# An antibody against a DUF5615 protein, side chain by side chain

Let's begin with an arginine. It stands on a helix of our target, a bacterial DUF5615 domain-containing protein, with an aspartate on one side and a hydrophobic patch on the other. It offers a binder both a charge to pair with and a long flank to lean on.

Here is the target: MLRLLSDENFNGDIVRGLFLRQPDLDLLRVQDVGLRKVDDQEILDWATSNGRILLTHDRATMPDFAYERLSQGQQMSGLFVINDRMPVRQVIDELLLLIDCSEQDEWKGIVLYLPL

And here is our starting antibody Fv: VH: EVQLVQSGAEVKKPGSSVKVSCKASGYTFESYAIHWVRQAPGQGLEWIGEIFAKIDYTKYNQKFKDRATLTVDKSTSTAYMELSSLRSEDTAVYYCAREEDDGYHDARLVWGQGTLVTVSS VL: DIQMTQSPSSVSASVGDRVTITCKASQSISNYLAWYQQKPGKSPKLLIYKTNTLASGVPSRFSDSGSGTDFTLTISSLQPEDFATYFCQQYDDFPWTFGGGTKVEIK

In silico complex, binder last:
Amino acid sequence: MLRLLSDENFNGDIVRGLFLRQPDLDLLRVQDVGLRKVDDQEILDWATSNGRILLTHDRATMPDFAYERLSQGQQMSGLFVINDRMPVRQVIDELLLLIDCSEQDEWKGIVLYLPL
Amino acid sequence: EVQLVQSGAEVKKPGSSVKVSCKASGYTFESYAIHWVRQAPGQGLEWIGEIFAKIDYTKYNQKFKDRATLTVDKSTSTAYMELSSLRSEDTAVYYCAREEDDGYHDARLVWGQGTLVTVSS
Amino acid sequence: DIQMTQSPSSVSASVGDRVTITCKASQSISNYLAWYQQKPGKSPKLLIYKTNTLASGVPSRFSDSGSGTDFTLTISSLQPEDFATYFCQQYDDFPWTFGGGTKVEIK
């Protein structure tokens, strides 16, 4: 079971489908933890401090912030970058595969792109 | 046993609003999505939208986006569909339906009994 | 929106007949197709989902074939309780869309 955080603009259809398939999923949304309209670097800091993998559709800037943290010797708990044109059912399938078949610590310092 | 019990039939004038209730029992209300679907006389079914109470998520068919409002009352396990600016074409039986399983890859629904809404001058 | 085109709109048949109903999607919906039966004054009853999976309690005389865009519901030997309206639904993408229905009537 992975511990996840989705950013504010993450597709709600994906979150809905994940919870329908796995009702005990450990996923928080940035809007639920008081991080609305917070910049990307602060979201990454919070995710790492709370040991959570960040889910995002932002392939333009969020990976650069993650790599910048790593280049400066800072920790990063994992970043999953989901293509926003990927079919929702496929995203849910691939995320559930990762949730069921991997361990949290595998993703430390890793930027993963979906589709796999 | 999952049950969805809807409010009674309504007769409305053009330009008014209607609010149909759907009381759920027999399951953890917030953990399943509720869909709203209508069927005009002699016509097929038309999806209005869905609400997923666990994360306060709603999704609407674009056709209804400006007139339909889906809400829930978690304390009474009741879903509501409100349709405003009614016109004669809105005369239909309105159904609520809950996804039977996780809903991801199957269309298994538990249906309410339907609510006839008649819009006439 | 994915349009679902269902035919015929009605069929007259006798007990024991084979009845086929077709449903065509305006784009591929993979296997995310369901079939419903509806009797007058009743809510829809699920017959088949994922194209070829019978819902619980549905008799084996109901079957479905197809994939992608073209799907066919077959009732192999019509029974008295099968006189109803049948419609397909795609659930591949939102909005969910339904076929116009096929009324199966006694001849």
């Amino acid at each position: 079971m992975l511990r996840l955080l989705s950013d504010e603009n993450f597709n709600g259809d994906i979150v809905r489908g994940l919870f329908l398939r796995q009702p005990d999923l450990d996923l928080l949304r940035v809007q639920d933890v008081g991080l609305r309209k917070v910049d990307d670097q602060e979201i990454l800091d919070w995710a790492t401090s709370n040991g959570r993998i960040l889910l995002t559709h932002d392939r333009a800037t969020m990976p650069d912030f993650a790599y910048e943290r790593l280049s400066q010797g800072q920790q990063m708990s994992g970043l999953f970058v989901i293509n926003d044109r990927m079919p929702v059912r496929q995203v849910i399938d691939e995320l559930l595969l990762l949730i069921d078949c991997s361990e949290q610590d595998e993703w430390k310092g890793i930027v993963l792109y979906l589709p796999l | 046993e999952v049950q969805l019990v809807q409010s009674g039939a309504e007769v409305k004038k053009p330009g008014s609003s209607v609010k149909v209730s759907c009381k759920a029992s027999g399951y953890t209300f917030e953990s399943y999505a509720i869909h709203w679907v209508r069927q005009a006389p002699g016509q097929g079914l038309e999806w209005i939208g869905e609400i997923f109470a666990k994360i306060d998520y709603t999704k609407y068919n674009q056709k209804f986006k400006d007139r339909a409002t889906l809400t829930v009352d978690k304390s009474t396990s009741t879903a509501y569909m409100e349709l405003s600016s009614l016109r004669s074409e809105d005369t239909a039986v309105y159904y609520c339906a809950r996804e039977e399983d996780d809903g991801y890859h199957d269309a298994r629904l538990v249906w309410g009994q339907g609510t006839l809404v008649t819009v006439s001058s | 929106d994915i349009q679902m085109t269902q035919s015929p709109s009605s069929v007259s048949a006798s007990v024991g007949d084979r009845v086929t109903i077709t449903c065509k999607a305006s784009q591929s919906i993979s296997n995310y197709l369901a079939w419903y039966q509806q009797k007058p004054g009743k809510s829809p009853k699920l017959l088949i989902y994922k194209t070829n999976t019978l819902a619980s309690g549905v008799p084996s005389r109901f079957s479905d074939s197809g994939s992608g865009t073209d799907f066919t519901l077959t009732i192999s030997s019509l029974q008295p309780e099968d006189f109803a309206t049948y419609f397909c639904q795609q659930y591949d993408d939102f909005p969910w869309t339904f076929g116009g229905g096929t009324k199966v009537e006694i001849k």

None of these binders has been made or assayed; structures and binding effects alike are predictions. Numbering is sequential along each chain, and antibody residues are marked VH or VL.

Our arginine is target Arg16, which forms salt bridges with VH Glu50 and VH Glu99. Another arginine, target Arg89, meets both VL and the third VH loop. We compare each mutant with the parent sequence, meaning the best design so far, and mutations carry forward only when the mutant improves on it.

## Around target Arg89 and Asp13

We start with VH Y104E and VL Y32E. By the model, this mutant is far less likely to bind. Both tyrosines lie against target Arg89, and VH Tyr104 also hydrogen-bonds to its backbone and touches target Arg21, Ile92 and Asp93. With glutamates, the antibody cannot be placed reliably, which suggests that opposite charge alone cannot replace that packing.

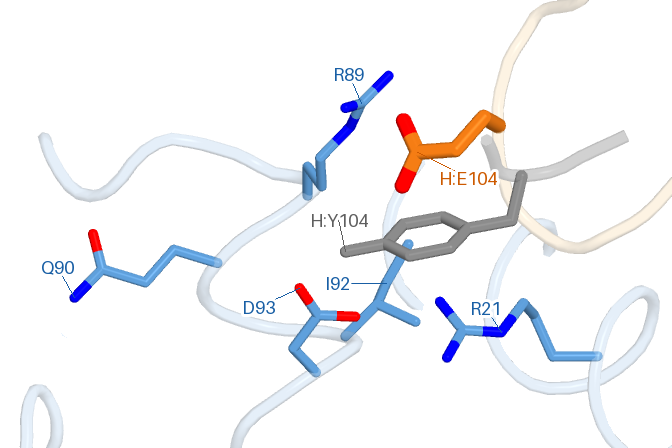
VH Y104E, with the old side chain gray, the new one orange, and target residues including Arg21, Arg89 and Ile92 blue. These views use one predicted model apiece and draw its polar contacts as dashes; a bond that most other predictions lack is treated as absent in the text.

Now take VH K59H, which makes binding far less likely in the model. The lysine forms a salt bridge with target Asp13. Histidine is shorter and mostly uncharged, so it probably cannot keep that bridge, though we have no dependable structure to check.

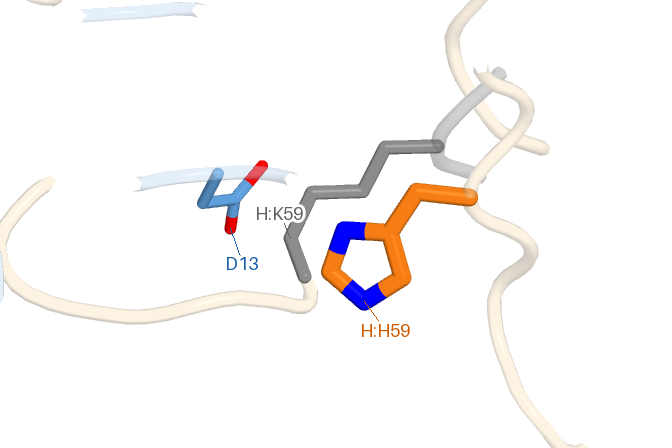
VH K59H beside target Asp13.

With VH I55F and VH H105D, predicted binding is far less likely. VH Ile55 nestles against target Val15, Arg16 and Phe19 and makes a backbone hydrogen bond to target Arg29, while VH His105 only grazes target Arg21 and Arg89. The mutant's position is uncertain, and either a crowding ring or the new charge could be responsible.

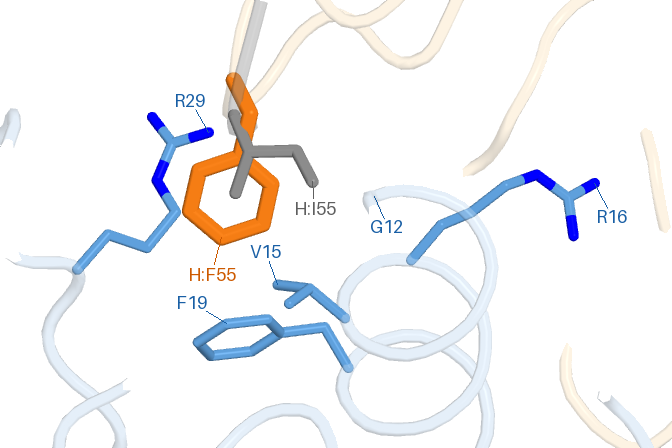
VH I55F overlaid on the parent's pose, near target Val15, Arg16, Phe19 and Arg29.

What about VL Y32M alone? The model rates it less likely to bind. The tyrosine rests on target Arg89, and methionine leaves the complex poorly defined. A flexible chain plausibly supports arginine's flat guanidinium group less well than a ring does.

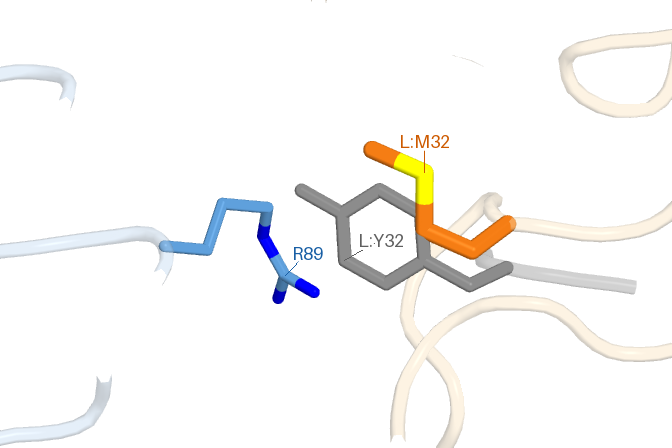
VL Y32M beside target Arg89.

## The two arginines and the hydrophobic patch

Combine VH E99N with VL D92K, and the antibody is far less likely to bind, by the model. No clear arrangement emerges, but we can reason from charge. One mutation removes a salt bridge to target Arg16. The other puts a positive charge on a residue whose backbone bonds to target Arg89, inviting repulsion.

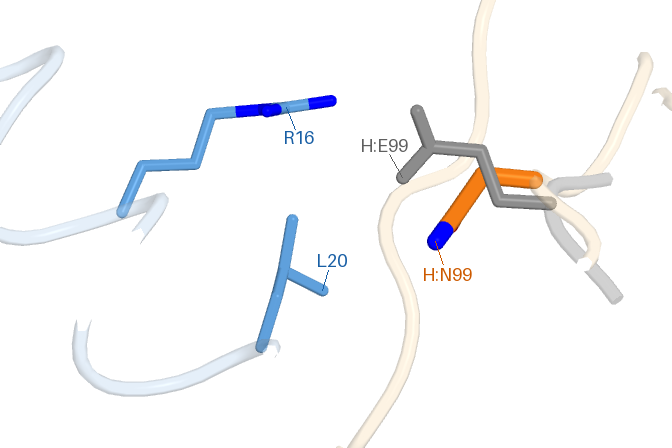
VH E99N near target Arg16 and Leu20.

VH K54I with VL Y91L comes out of the model far less likely to bind. In the parent sequence, the lysine lies along target Phe19, and the tyrosine's backbone hydrogen-bonds to target Arg89. The replacements could in principle do both jobs, so these contacts don't explain the result, and the mutant's structure is too uncertain to help.

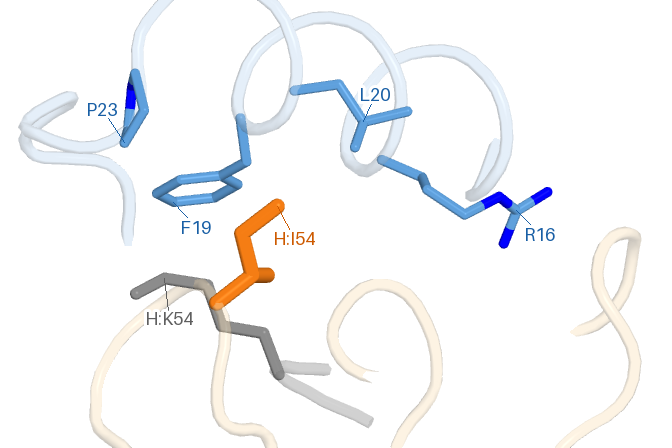
VH K54I near target Phe19, Leu20 and Pro23.

Next come VH F52A and VH D102E, for which the computed chance of binding is far lower. VH Phe52 covers target Arg16, Phe19 and Leu20, whereas VH Asp102 has no lasting contact. The mutant finds no settled position. Losing the ring is the natural suspect, although the two mutations aren't separated.

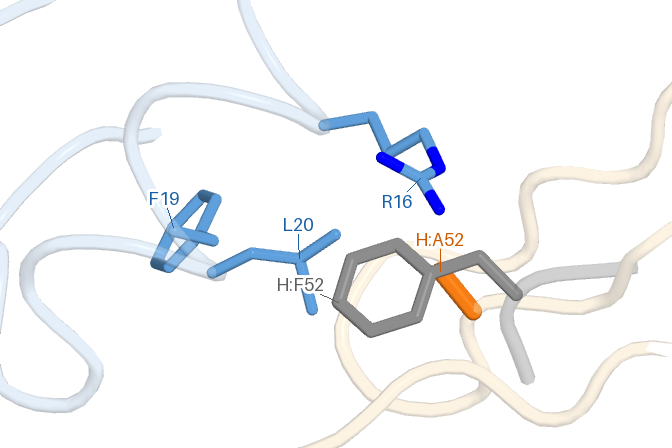
VH F52A facing target Arg16, Phe19 and Leu20.

Pair VH R108F with VL Y32F, and the model finds binding about as likely as before, so the parent sequence stays. Neither residue at VH 108 holds on to the target. VL Phe32 rests on target Arg89 as tyrosine does, which, alongside the methionine result, suggests that the ring matters more than its hydroxyl.

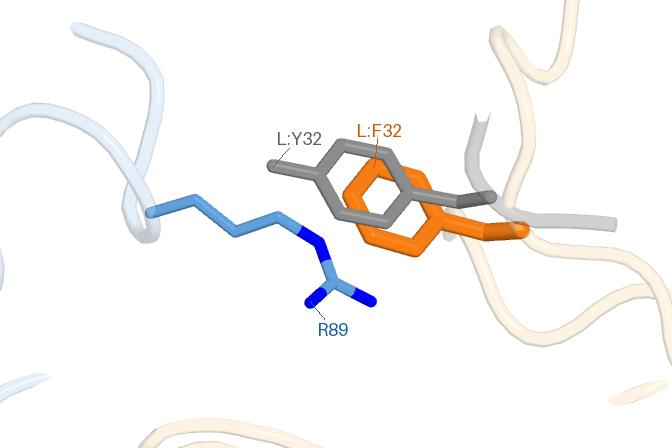
VL Y32F beside target Arg89.

## From target Pro23 across to Ile92

Consider VH S31N with VH G103Y. This mutant is more likely to bind, by the model, and becomes the parent sequence. VH Ser31 merely brushes target Leu20, but asparagine settles against target Pro23, whose backbone also gains a hydrogen bond from VH Lys54. VH 103 goes from no stable contact to skimming target Arg21, Arg89 and Asp93. The contacts point toward the proline as the source of the gain, without proving it.

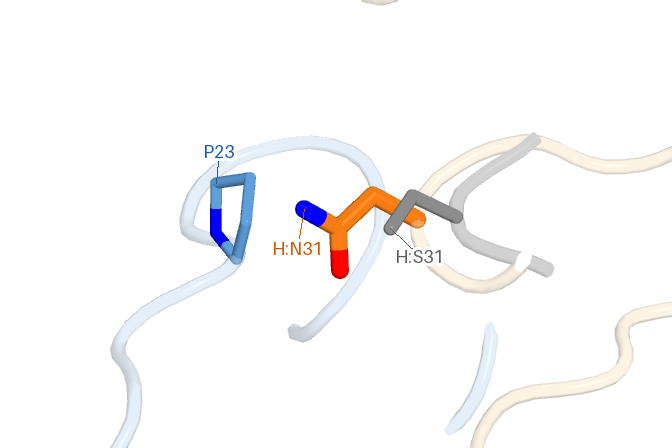
VH S31N beside target Pro23.

On that background, VH Y104N with VL Y32R is predicted to be far less likely to bind. VH Tyr104 now sits against target Gly17, Val88, Arg89 and Ile92, and VL Tyr32 still supports target Arg89. The mutant, which cannot be positioned with confidence, loses both rings and may set one arginine against another.

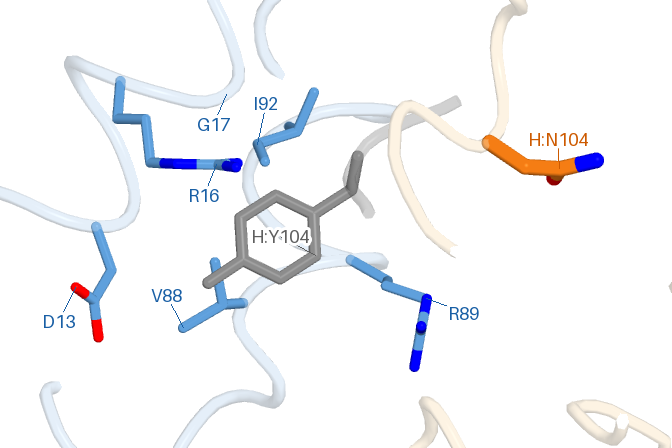
VH Y104N overlaid on the parent's pose, near target Gly17, Val88, Arg89 and Ile92.

## The Arg16 helix and the loop beyond it

Now look at VL F94W. The model makes it more likely to bind, and we carry it forward. Phenylalanine makes no consistent contact, whereas tryptophan reaches target Asp13 and Arg16, presumably because its larger ring system spans the gap. Elsewhere, VH His105 comes to rest on target Arg21.

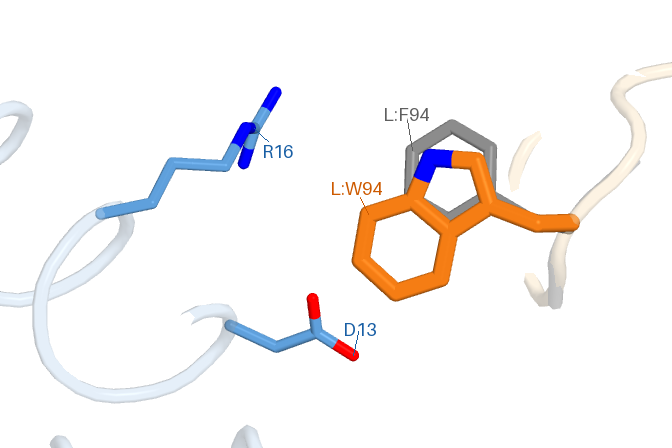
VL F94W near target Asp13 and Arg16.

VH A53I together with the reversal VL W94F is less likely to bind, according to the model. VH 53 has no regular contact either way. VL 94 lets go of target Asp13 and Arg16, and VH His105 loses its packing with target Arg21. VH Tyr104 gains contact with target Arg89 and Ile92, apparently without making up the difference.

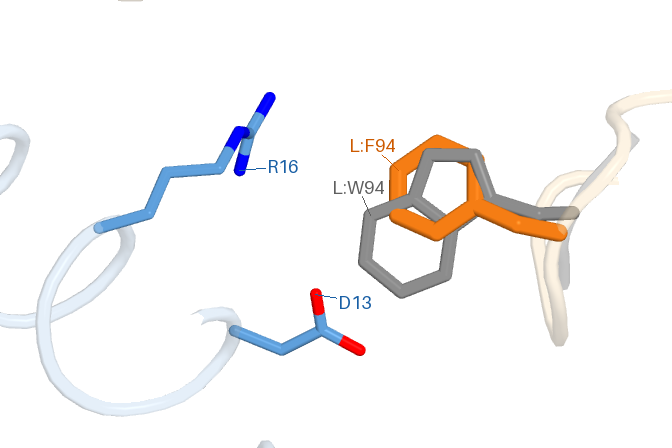
VL W94F near target Asp13 and Arg16.

For VH N31L with VH H35E, modelled binding is far less likely. The asparagine leans on target Pro23, and the histidine just reaches target Arg16. Leucine by a proline and glutamate by an arginine both sound reasonable, so without a trustworthy mutant structure the cause remains open.

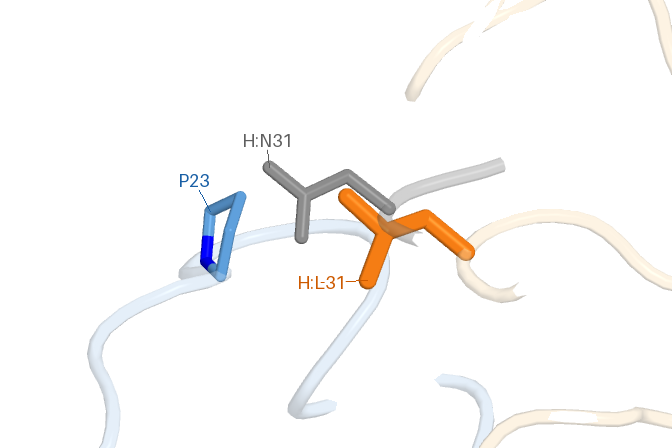
VH N31L beside target Pro23.

VH I55D and VH E99Y together leave the antibody far less likely to bind in the model. Its placement is unresolved, but both mutations have plausible costs. Aspartate brings charge to where isoleucine meets target Val15 and Phe19, and tyrosine cannot form glutamate's salt bridge with target Arg16.

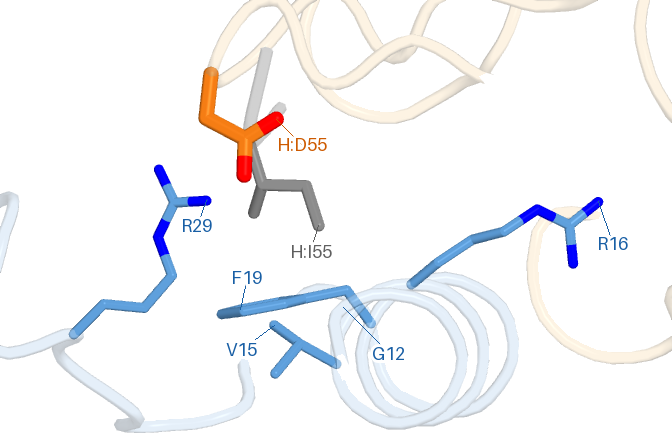
VH I55D overlaid on the parent's pose, near target Val15, Arg16 and Phe19.

## Target Arg21, Ile92 and Asp93

Take VH Y103G, which restores glycine, with VH Y104S. By the model this pair is more likely to bind, and it becomes the parent sequence. Beforehand, VH Tyr103 has no persistent contact and VH Tyr104 only brushes target Arg21. Serine keeps that light touch, while the glycine backbone hydrogen-bonds to the same arginine. VH His105 now presses against target Ile92 and Asp93 and hydrogen-bonds to the aspartate. Smaller neighbours seem to give the histidine room.

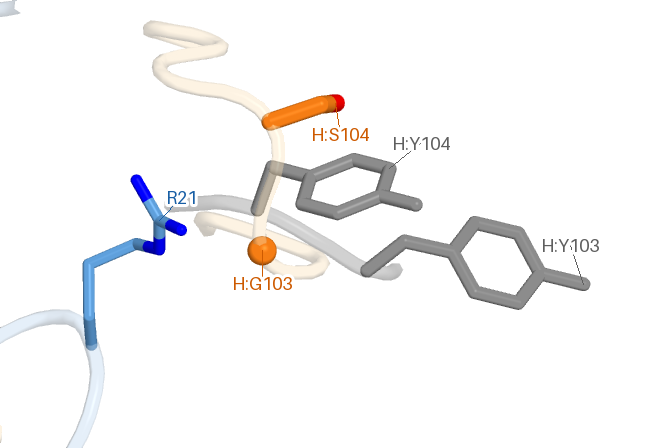
VH Y103G and VH Y104S near target Arg21, with the earlier binder overlaid on the new pose.

Then VH S104Y with VL Y91A gives a mutant that the model considers less likely to bind. VH Tyr104 meets target Val88, Arg89 and Ile92, but VH Gly103 and VH His105 lose their hydrogen bonds to target Arg21, and the histidine leaves target Ile92. Meanwhile, VL 91 trades its backbone bond to target Arg89 for a glancing touch. Either mutation could be responsible, but notice how one residue can gain contacts while its neighbours lose theirs.

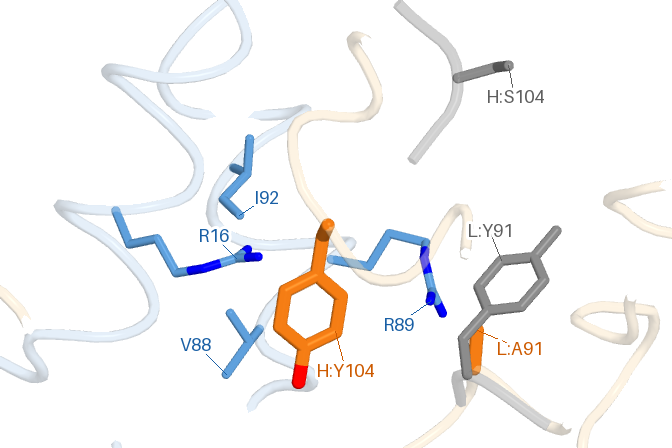
VH S104Y and VL Y91A near target Arg16, Val88, Arg89 and Ile92, with the earlier binder overlaid on the new pose.

## The whole interface

The best design overall differs from the start by VH S31N, VH Y104S and VL F94W. By the model, it is far more likely to bind than the start, and its interface is predicted with confidence.

Here is its sequence: VH: EVQLVQSGAEVKKPGSSVKVSCKASGYTFENYAIHWVRQAPGQGLEWIGEIFAKIDYTKYNQKFKDRATLTVDKSTSTAYMELSSLRSEDTAVYYCAREEDDGSHDARLVWGQGTLVTVSS VL: DIQMTQSPSSVSASVGDRVTITCKASQSISNYLAWYQQKPGKSPKLLIYKTNTLASGVPSRFSDSGSGTDFTLTISSLQPEDFATYFCQQYDDWPWTFGGGTKVEIK

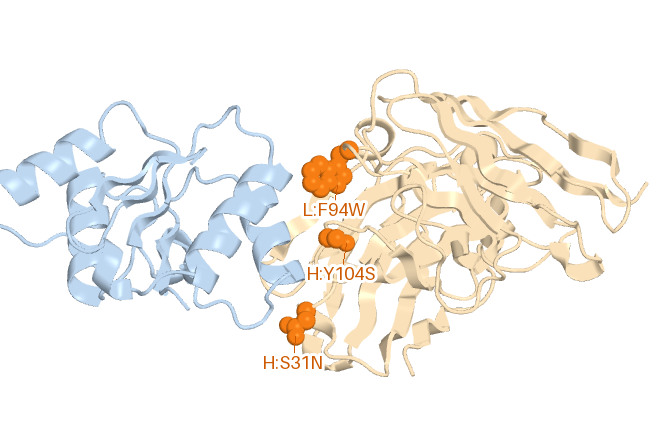
The whole complex, with the target pale blue, the antibody pale orange, and the side chains from VH S31N, VH Y104S and VL F94W as orange spheres.

So what does this target want? Around target Arg16, the predictions favor acids and rings together: glutamates at VH 50 and 99, with VH Phe52, VH Tyr57 and VL Trp94. Target Asp13 takes a salt bridge from VH Lys59 and a hydrogen bond from VH Tyr57. The hydrophobic patch suits VH Phe52 and VH Ile55, while VH Asn31 and VH Lys54 engage target Pro23.

At target Arg89, they favor an aromatic ring at VL 32, backbone hydrogen bonds from VL Tyr91 and VL Asp92, and a salt bridge from that aspartate. Glycine and serine at VH 103 and 104 appear to let VH His105 reach target Arg21, Ile92 and Asp93.

They argue directly against histidine at VH 59 and methionine at VL 32. With less certainty, because these mutations come in pairs, they also discourage charge at VL 32, removing the acids that face either arginine, shrinking VH Phe52, and putting a ring or an acid in place of VH Ile55.